The target is a UspA domain-containing protein, with the sequence: MYKKILVAFDGSEPSRNALDHAVSIANKWKSELRILSVVPRVMMPVFPDEGFGAAPITAAQDMSDYQEKMKNIYAKSLQEAEEDIKEAFPDLKVSTYLMEGRPSGIIVEEAEKENADLIVIGSRGLGGITGWILGSTSRRVVESCTKPILVVKNPQ

The starting binder is a nanobody, numbered sequentially along its chain: QVQLQESGGGLVQAGGSLRLSCAASGSVLGIFYAGWYRQAPGKQRELVAHSFFDILIEYADSVKGRFTISRDNAKNTVYLQMNSLKPEDTAVYYCNALILLDTEYVGPYWGQGTQVTVSS

Every structure and effect reported here is a computed prediction, not a measurement.

Taken on its own, F52→V appears to disfavor predicted binding, so the starting design remains the baseline. F52, in CDR2, rests against the target's helical residues Y66, K69 and I73. Valine is also hydrophobic but probably too short to span them. The variant cannot be placed reliably on the target, so its contacts are unknown.

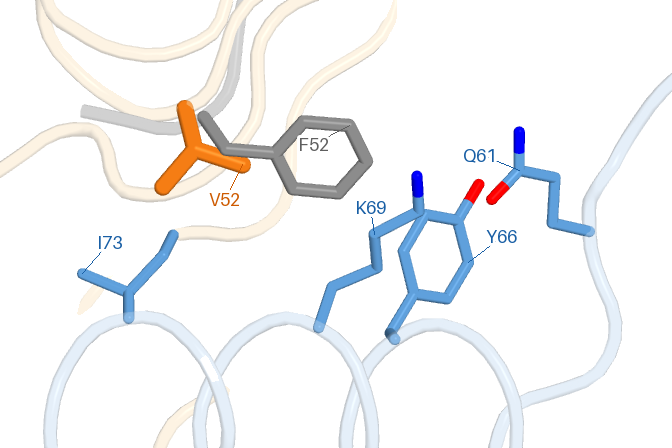
F52→V laid onto the baseline pose near target Q61, Y66, K69 and I73, with the old side chain gray, the new one orange and target residues blue. Throughout, dashed lines are the polar contacts of just the one model drawn; some don't hold up in repeat predictions, and the text doesn't count them.

The expected outcome of G107→W/Y109→W is no real change in binding. In CDR3, G107 forms a backbone hydrogen bond with target M43, and Y109 lies against target P45. W107 instead covers target M43, M44 and P45, while W109 reaches target F47. The pose shifts and the salt bridge from binder E58 to target K69 opens, so gains and losses may cancel. Neither mutation is kept.

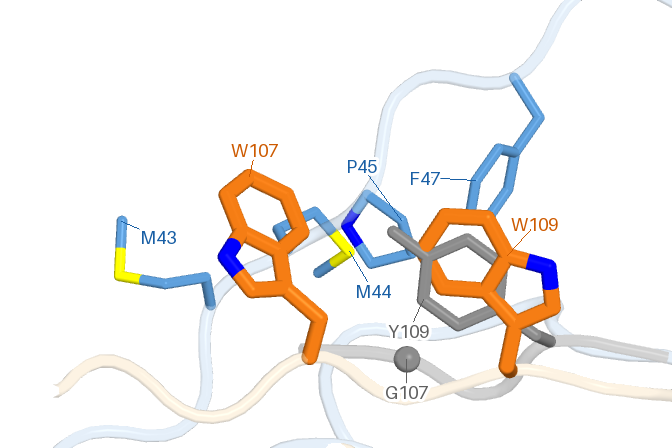
G107→W/Y109→W beside target M43, M44, P45 and F47.

When F32→L/T103→R is introduced into the baseline, modelled binding declines. In CDR1, leucine preserves F32's contact with target M70. In CDR3, T103 hydrogen-bonds to target R102, whereas arginine brings a positive charge close to target R102 and R140. Repulsion is a plausible cause, although the two mutations are not tested separately.

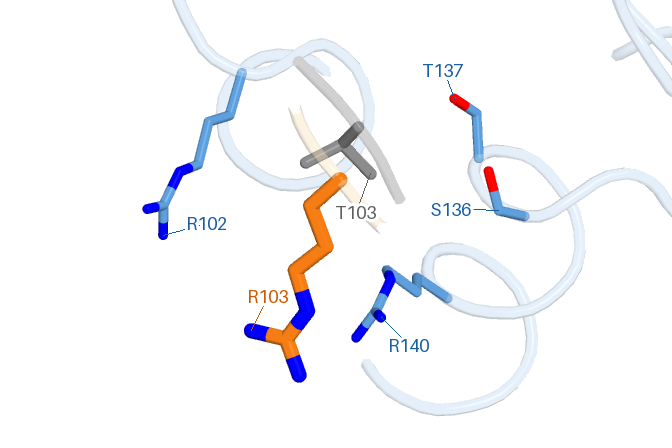
T103→R beside target R102, S136, T137 and R140.

L56→Y/Y105→G is predicted to be equivalent to the baseline, which stays in place. In CDR2, L56 only grazes target K69, while tyrosine lies against target I73. In CDR3, Y105 contacts target P40 and M70 and hydrogen-bonds to the target backbone at M43 and L126; glycine keeps almost none of this. New packing in the shifted pose, including binder F32 against target P40 and L126, may compensate.

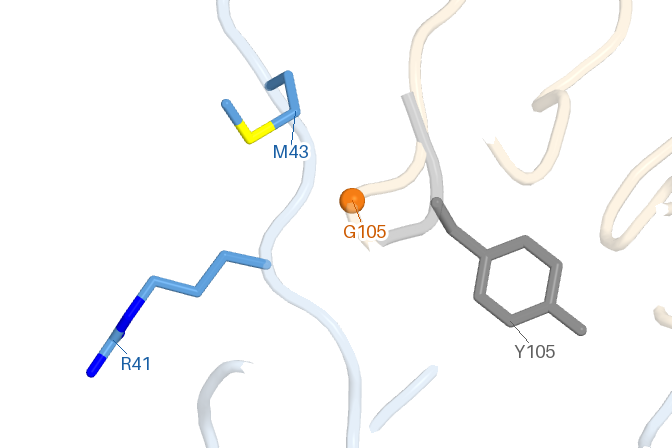
Y105→G near target R41 and M43, with the old binder laid onto the new pose.

Taken as a pair, F53→L/G107→A appears binding-neutral in the prediction and is not carried forward. F53, in CDR2, touches target I73 and L126, but leucine retains only L126. A107 trades glycine's backbone hydrogen bond with target M43 for contact with target P45. The pose moves and binder F32 picks up target P40 and Y74, perhaps offsetting the losses.

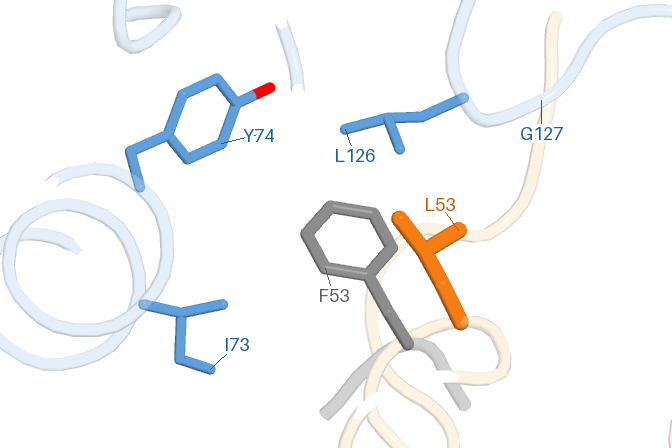
F53→L in the double variant, beside target I73, Y74, L126 and G127.

The computed outcome of L29→D/Y105→H is a loss of binding. L29, in CDR1, makes a backbone hydrogen bond with target I129, whereas aspartate only brushes that loop and brings a charge with no evident partner. H105 keeps the backbone bond to target M43 and contacts target P40 and V42, but gives up target M70 and L126. Either mutation could be responsible.

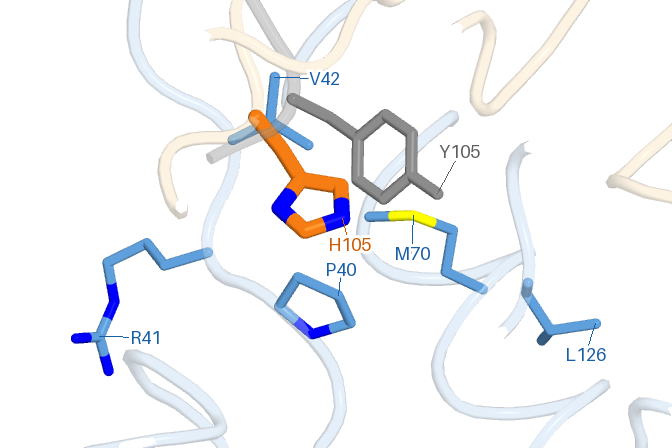
Y105→H beside target P40, R41, V42, M70 and L126.

When V106→N is introduced, predicted binding holds steady and the baseline is unchanged. This CDR3 valine lies on target M43 and P45, a nonpolar surface with which asparagine makes no lasting contact. The binder resettles, with its I55 meeting target M70 and I73, which may explain why the lost packing costs so little.

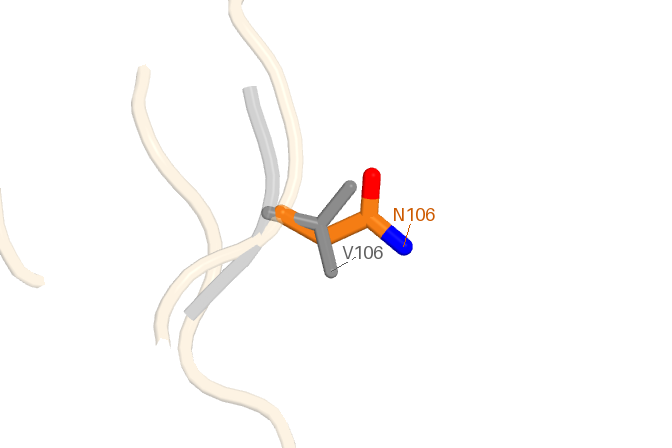
V106→N with the old binder laid onto the new pose and no target residue close enough to draw.

Against the baseline, G30→T/I55→Y is predicted to bind more weakly. Both original residues are marginal to the interface. T30, in CDR1, gains a hydrogen bond to the backbone of target G127, and Y55, in CDR2, reaches target S12 and L126. However, the pose shifts and binder F52 and E58 both lose target K69. The new contacts may not repay that rearrangement.

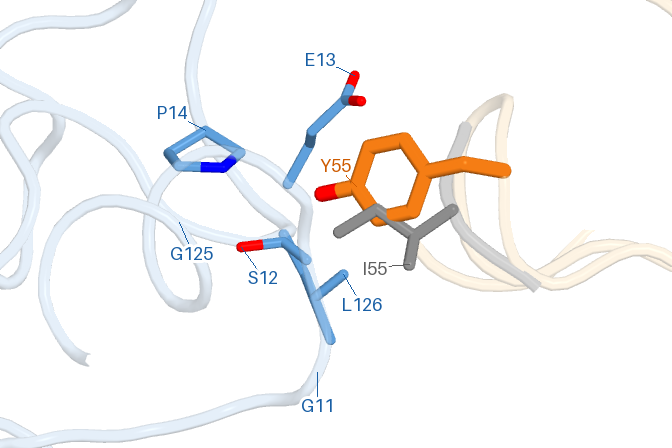
I55→Y near target S12, E13, P14 and L126, with the old binder laid onto the new pose.

Taken on its own, F53→L appears to disfavor modelled binding. Leucine again holds target L126 and lets go of target I73, suggesting that the larger ring is needed to bridge them. Binder I55 and L56 move onto I73 without rescuing the result. The earlier neutral pair therefore hints that G107→A compensates for this mutation.

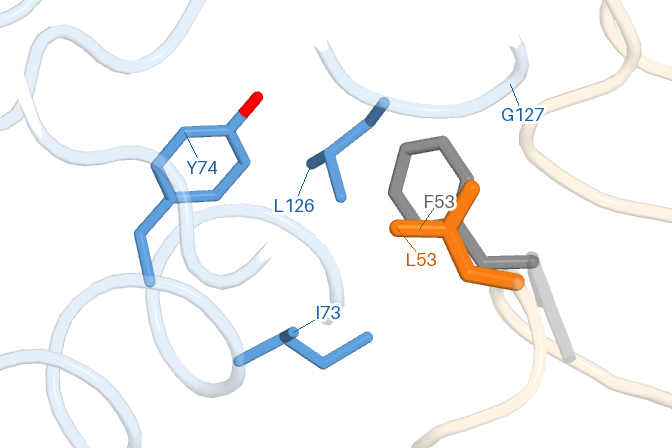
F53→L alone, beside target I73, Y74, L126 and G127.

The predicted outcome of Y33→W is no real change in binding, and tyrosine stays. Y33, in CDR1, sits against target Y66. Tryptophan keeps that contact and extends to target K69 and M70, but binder F52 loses K69 and binder Y105 loses M70. The larger ring seems mainly to redistribute packing along the helix.

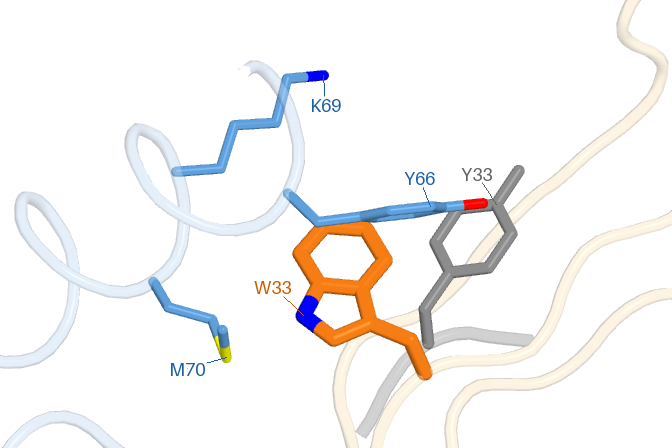
Y33→W beside target Y66, K69 and M70.

When Y33→D/E58→A is introduced into the baseline, computed binding declines sharply. The pair removes both the ring that meets target Y66 and the CDR2 carboxylate that pairs with target K69. No dependable pose emerges. Losing two holds on the same helix is a reasonable explanation, but their shares cannot be separated.

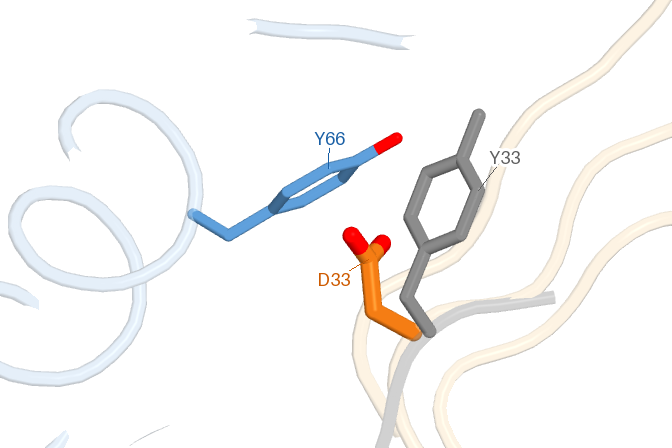
Y33→D laid onto the baseline pose beside target Y66.

L29→I comes out weaker than the baseline in predicted binding. The backbone hydrogen bond to target I129 disappears, and isoleucine finds no stable contact in the shifted pose. Its branch next to the backbone may hinder the CDR1 conformation that makes this bond. The earlier aspartate variant also loses the bond, suggesting that it is sensitive to the side chain.

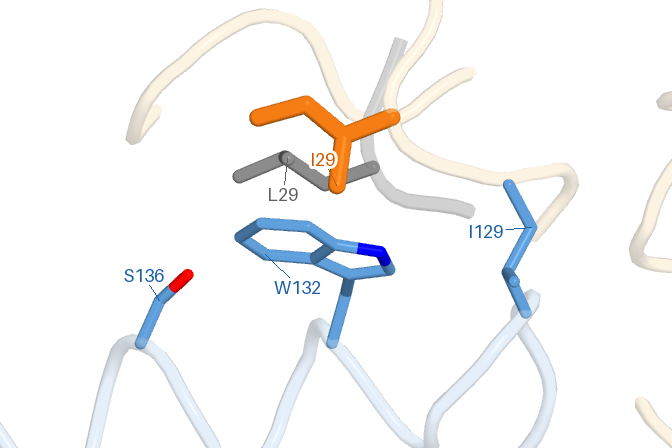
L29→I near target I129, W132 and S136.

By itself, E58→Q appears to disfavor binding in the prediction. Glutamine is close to glutamate in size but cannot form the salt bridge with target K69. The binder adopts a different pose, with Q58 against target D62. The charge probably helps orient this baseline, although some neutral variants manage without the bridge.

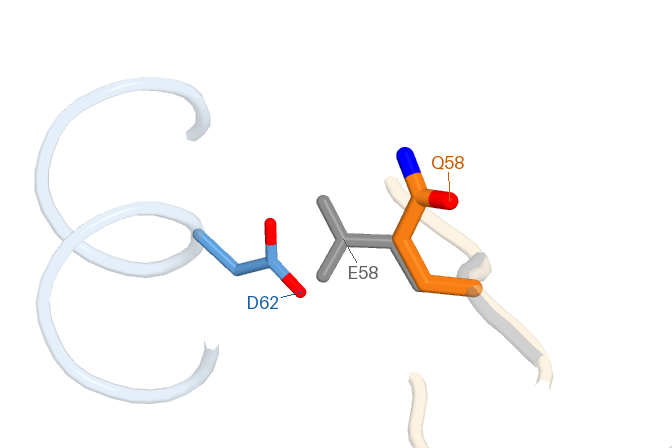
E58→Q beside target D62, with the old binder laid onto the new pose.

The modelled outcome of F52→N is a large loss of binding. A small polar amide replaces the ring lying across target Y66, K69 and I73, and the variant's placement is too uncertain to describe. Asparagine fares worse than valine, which suggests that both size and hydrophobicity matter here.

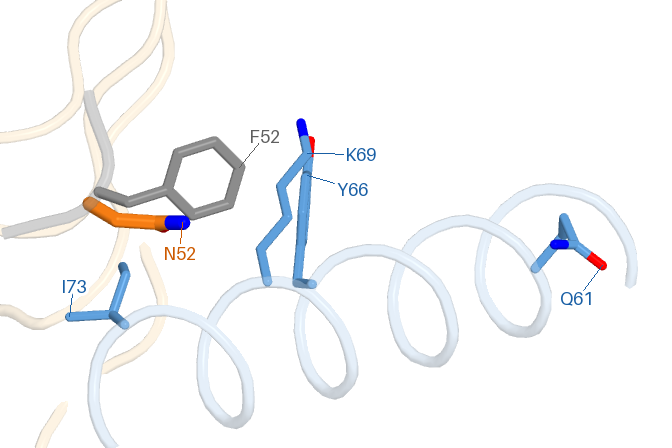
F52→N near target Q61, Y66, K69 and I73.

When D102→P/G107→E is introduced, predicted binding improves, and this variant becomes the baseline. In CDR3, D102 forms salt bridges with target R102 and R140 and a backbone hydrogen bond to target S136. Proline replaces these with a backbone hydrogen bond to R140. E107 exchanges glycine's backbone bond to target M43 for packing against target M43 and P45, presumably through its methylene groups. The pose shifts: binder F32 gains target P40 and binder N96 hydrogen-bonds to target Y66, while binder E58 loses its salt bridge. Adding proline and removing glycine both restrict a backbone and may settle CDR3 into a better fit, but neither mutation can be credited alone.

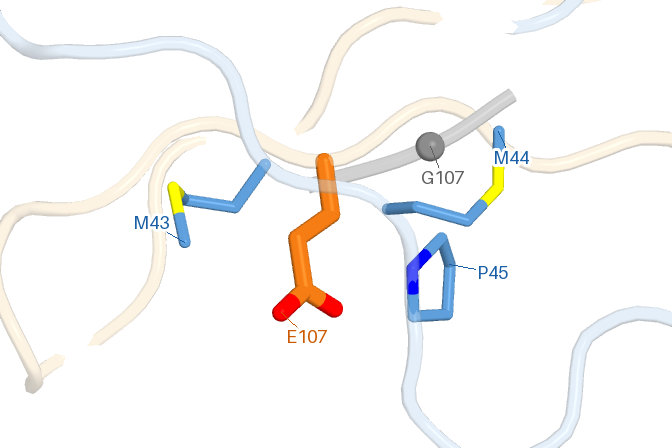
G107→E beside target M43, M44 and P45.

Compared with the new baseline, L100→W is expected to bind more weakly. L100, in CDR3, skims target P40 and L126, and tryptophan makes fuller contact with L126. The contacts do not explain the decline.

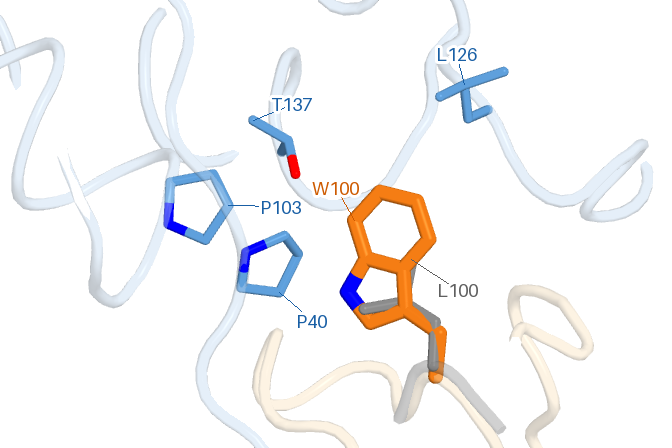
L100→W beside target P40, P103, L126 and T137.

Taken on its own, F52→W appears to favor predicted binding, and it joins the baseline. In the current pose, F52 touches target K69, M70 and I73. Tryptophan keeps these and also reaches target Y66. Elsewhere, the binder's framework residues R45 and Y94 meet target P56, and binder P108 meets target T58. Together with the valine and asparagine results, this suggests that the helix face rewards a broad aromatic surface.

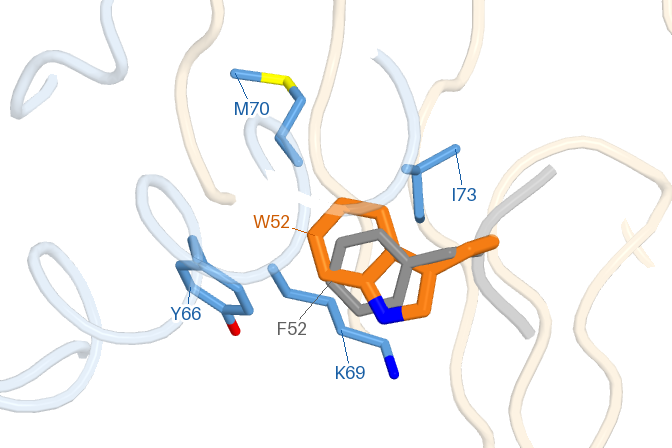
F52→W beside target Y66, K69, M70 and I73.

The computed outcome of L29→F is no real change in binding, so leucine stays. Phenylalanine gives up the backbone hydrogen bond with target I129 but lies against target W132 and S136. That packing may replace the bond, a compensation that neither aspartate nor isoleucine offers on the earlier baseline.

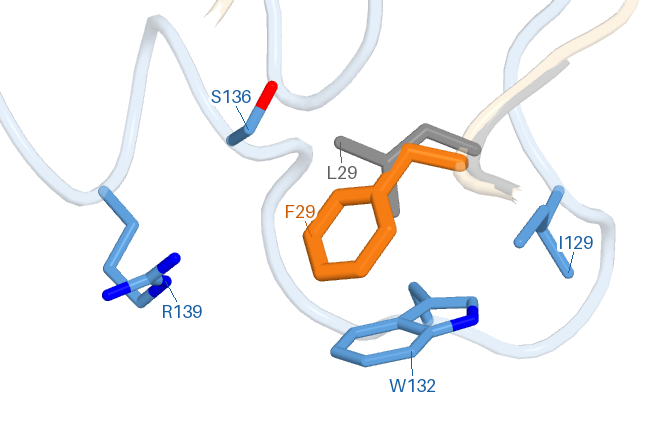
L29→F beside target I129, W132, S136 and R139.

The best design carries F52→W/D102→P/G107→E. It is predicted to bind far better than the start, with a confidently modelled interface. Its sequence is: QVQLQESGGGLVQAGGSLRLSCAASGSVLGIFYAGWYRQAPGKQRELVAHSWFDILIEYADSVKGRFTISRDNAKNTVYLQMNSLKPEDTAVYYCNALILLPTEYVEPYWGQGTQVTVSS

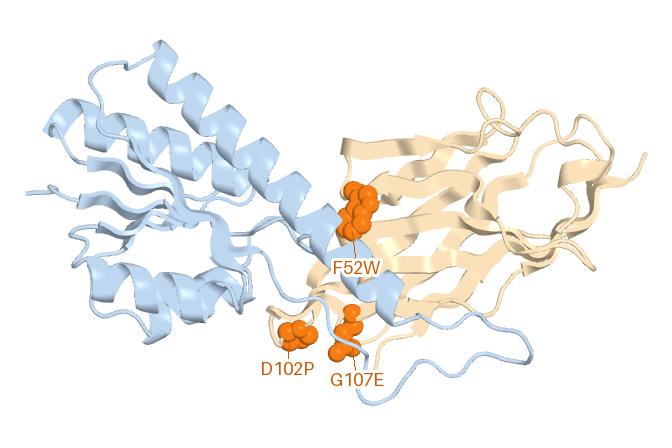
The final complex, with the target pale blue, the binder pale orange and the side chains that differ from the start as orange spheres.

The predictions favor aromatic coverage of the target's helix face at Y66, K69, M70 and I73. Binder position 52 is central, with tryptophan ahead of phenylalanine and valine and asparagine behind. Around it, binder position 33 accepts tyrosine or tryptophan against target Y66, F53 bridges target I73 and L126, and F32 spans target P40, M70 and L126.

They also favor a CDR3 that carries P102 and E107 together and follows the target loop from P40 to P45. In the final model, binder V106 makes backbone hydrogen bonds with target R41 and M43, while binder E107, P108 and Y109 gather around target P45. Binder E104 now forms the salt bridges with target R102 and R140, so that basic patch still has an acidic partner. At the edges, binder R45, Y94 and W110 cover target P56, and binder position 29 works as either leucine or phenylalanine.

The predictions argue against shrinking the binder's ring at 52, or at 53 on its own, and against isoleucine at 29 or tryptophan at 100. Removing the charge at binder 58 is unfavorable in the starting pose, although the final model lacks its salt bridge. Arginine at 103 and aspartate at 29 or 33 are also suspect, on the weaker evidence of paired mutations. Extra contacts alone are a poor guide: added bulk is favored at 52, where it extends the existing packing, and brings no predicted gain in several variants that merely trade one contact for another.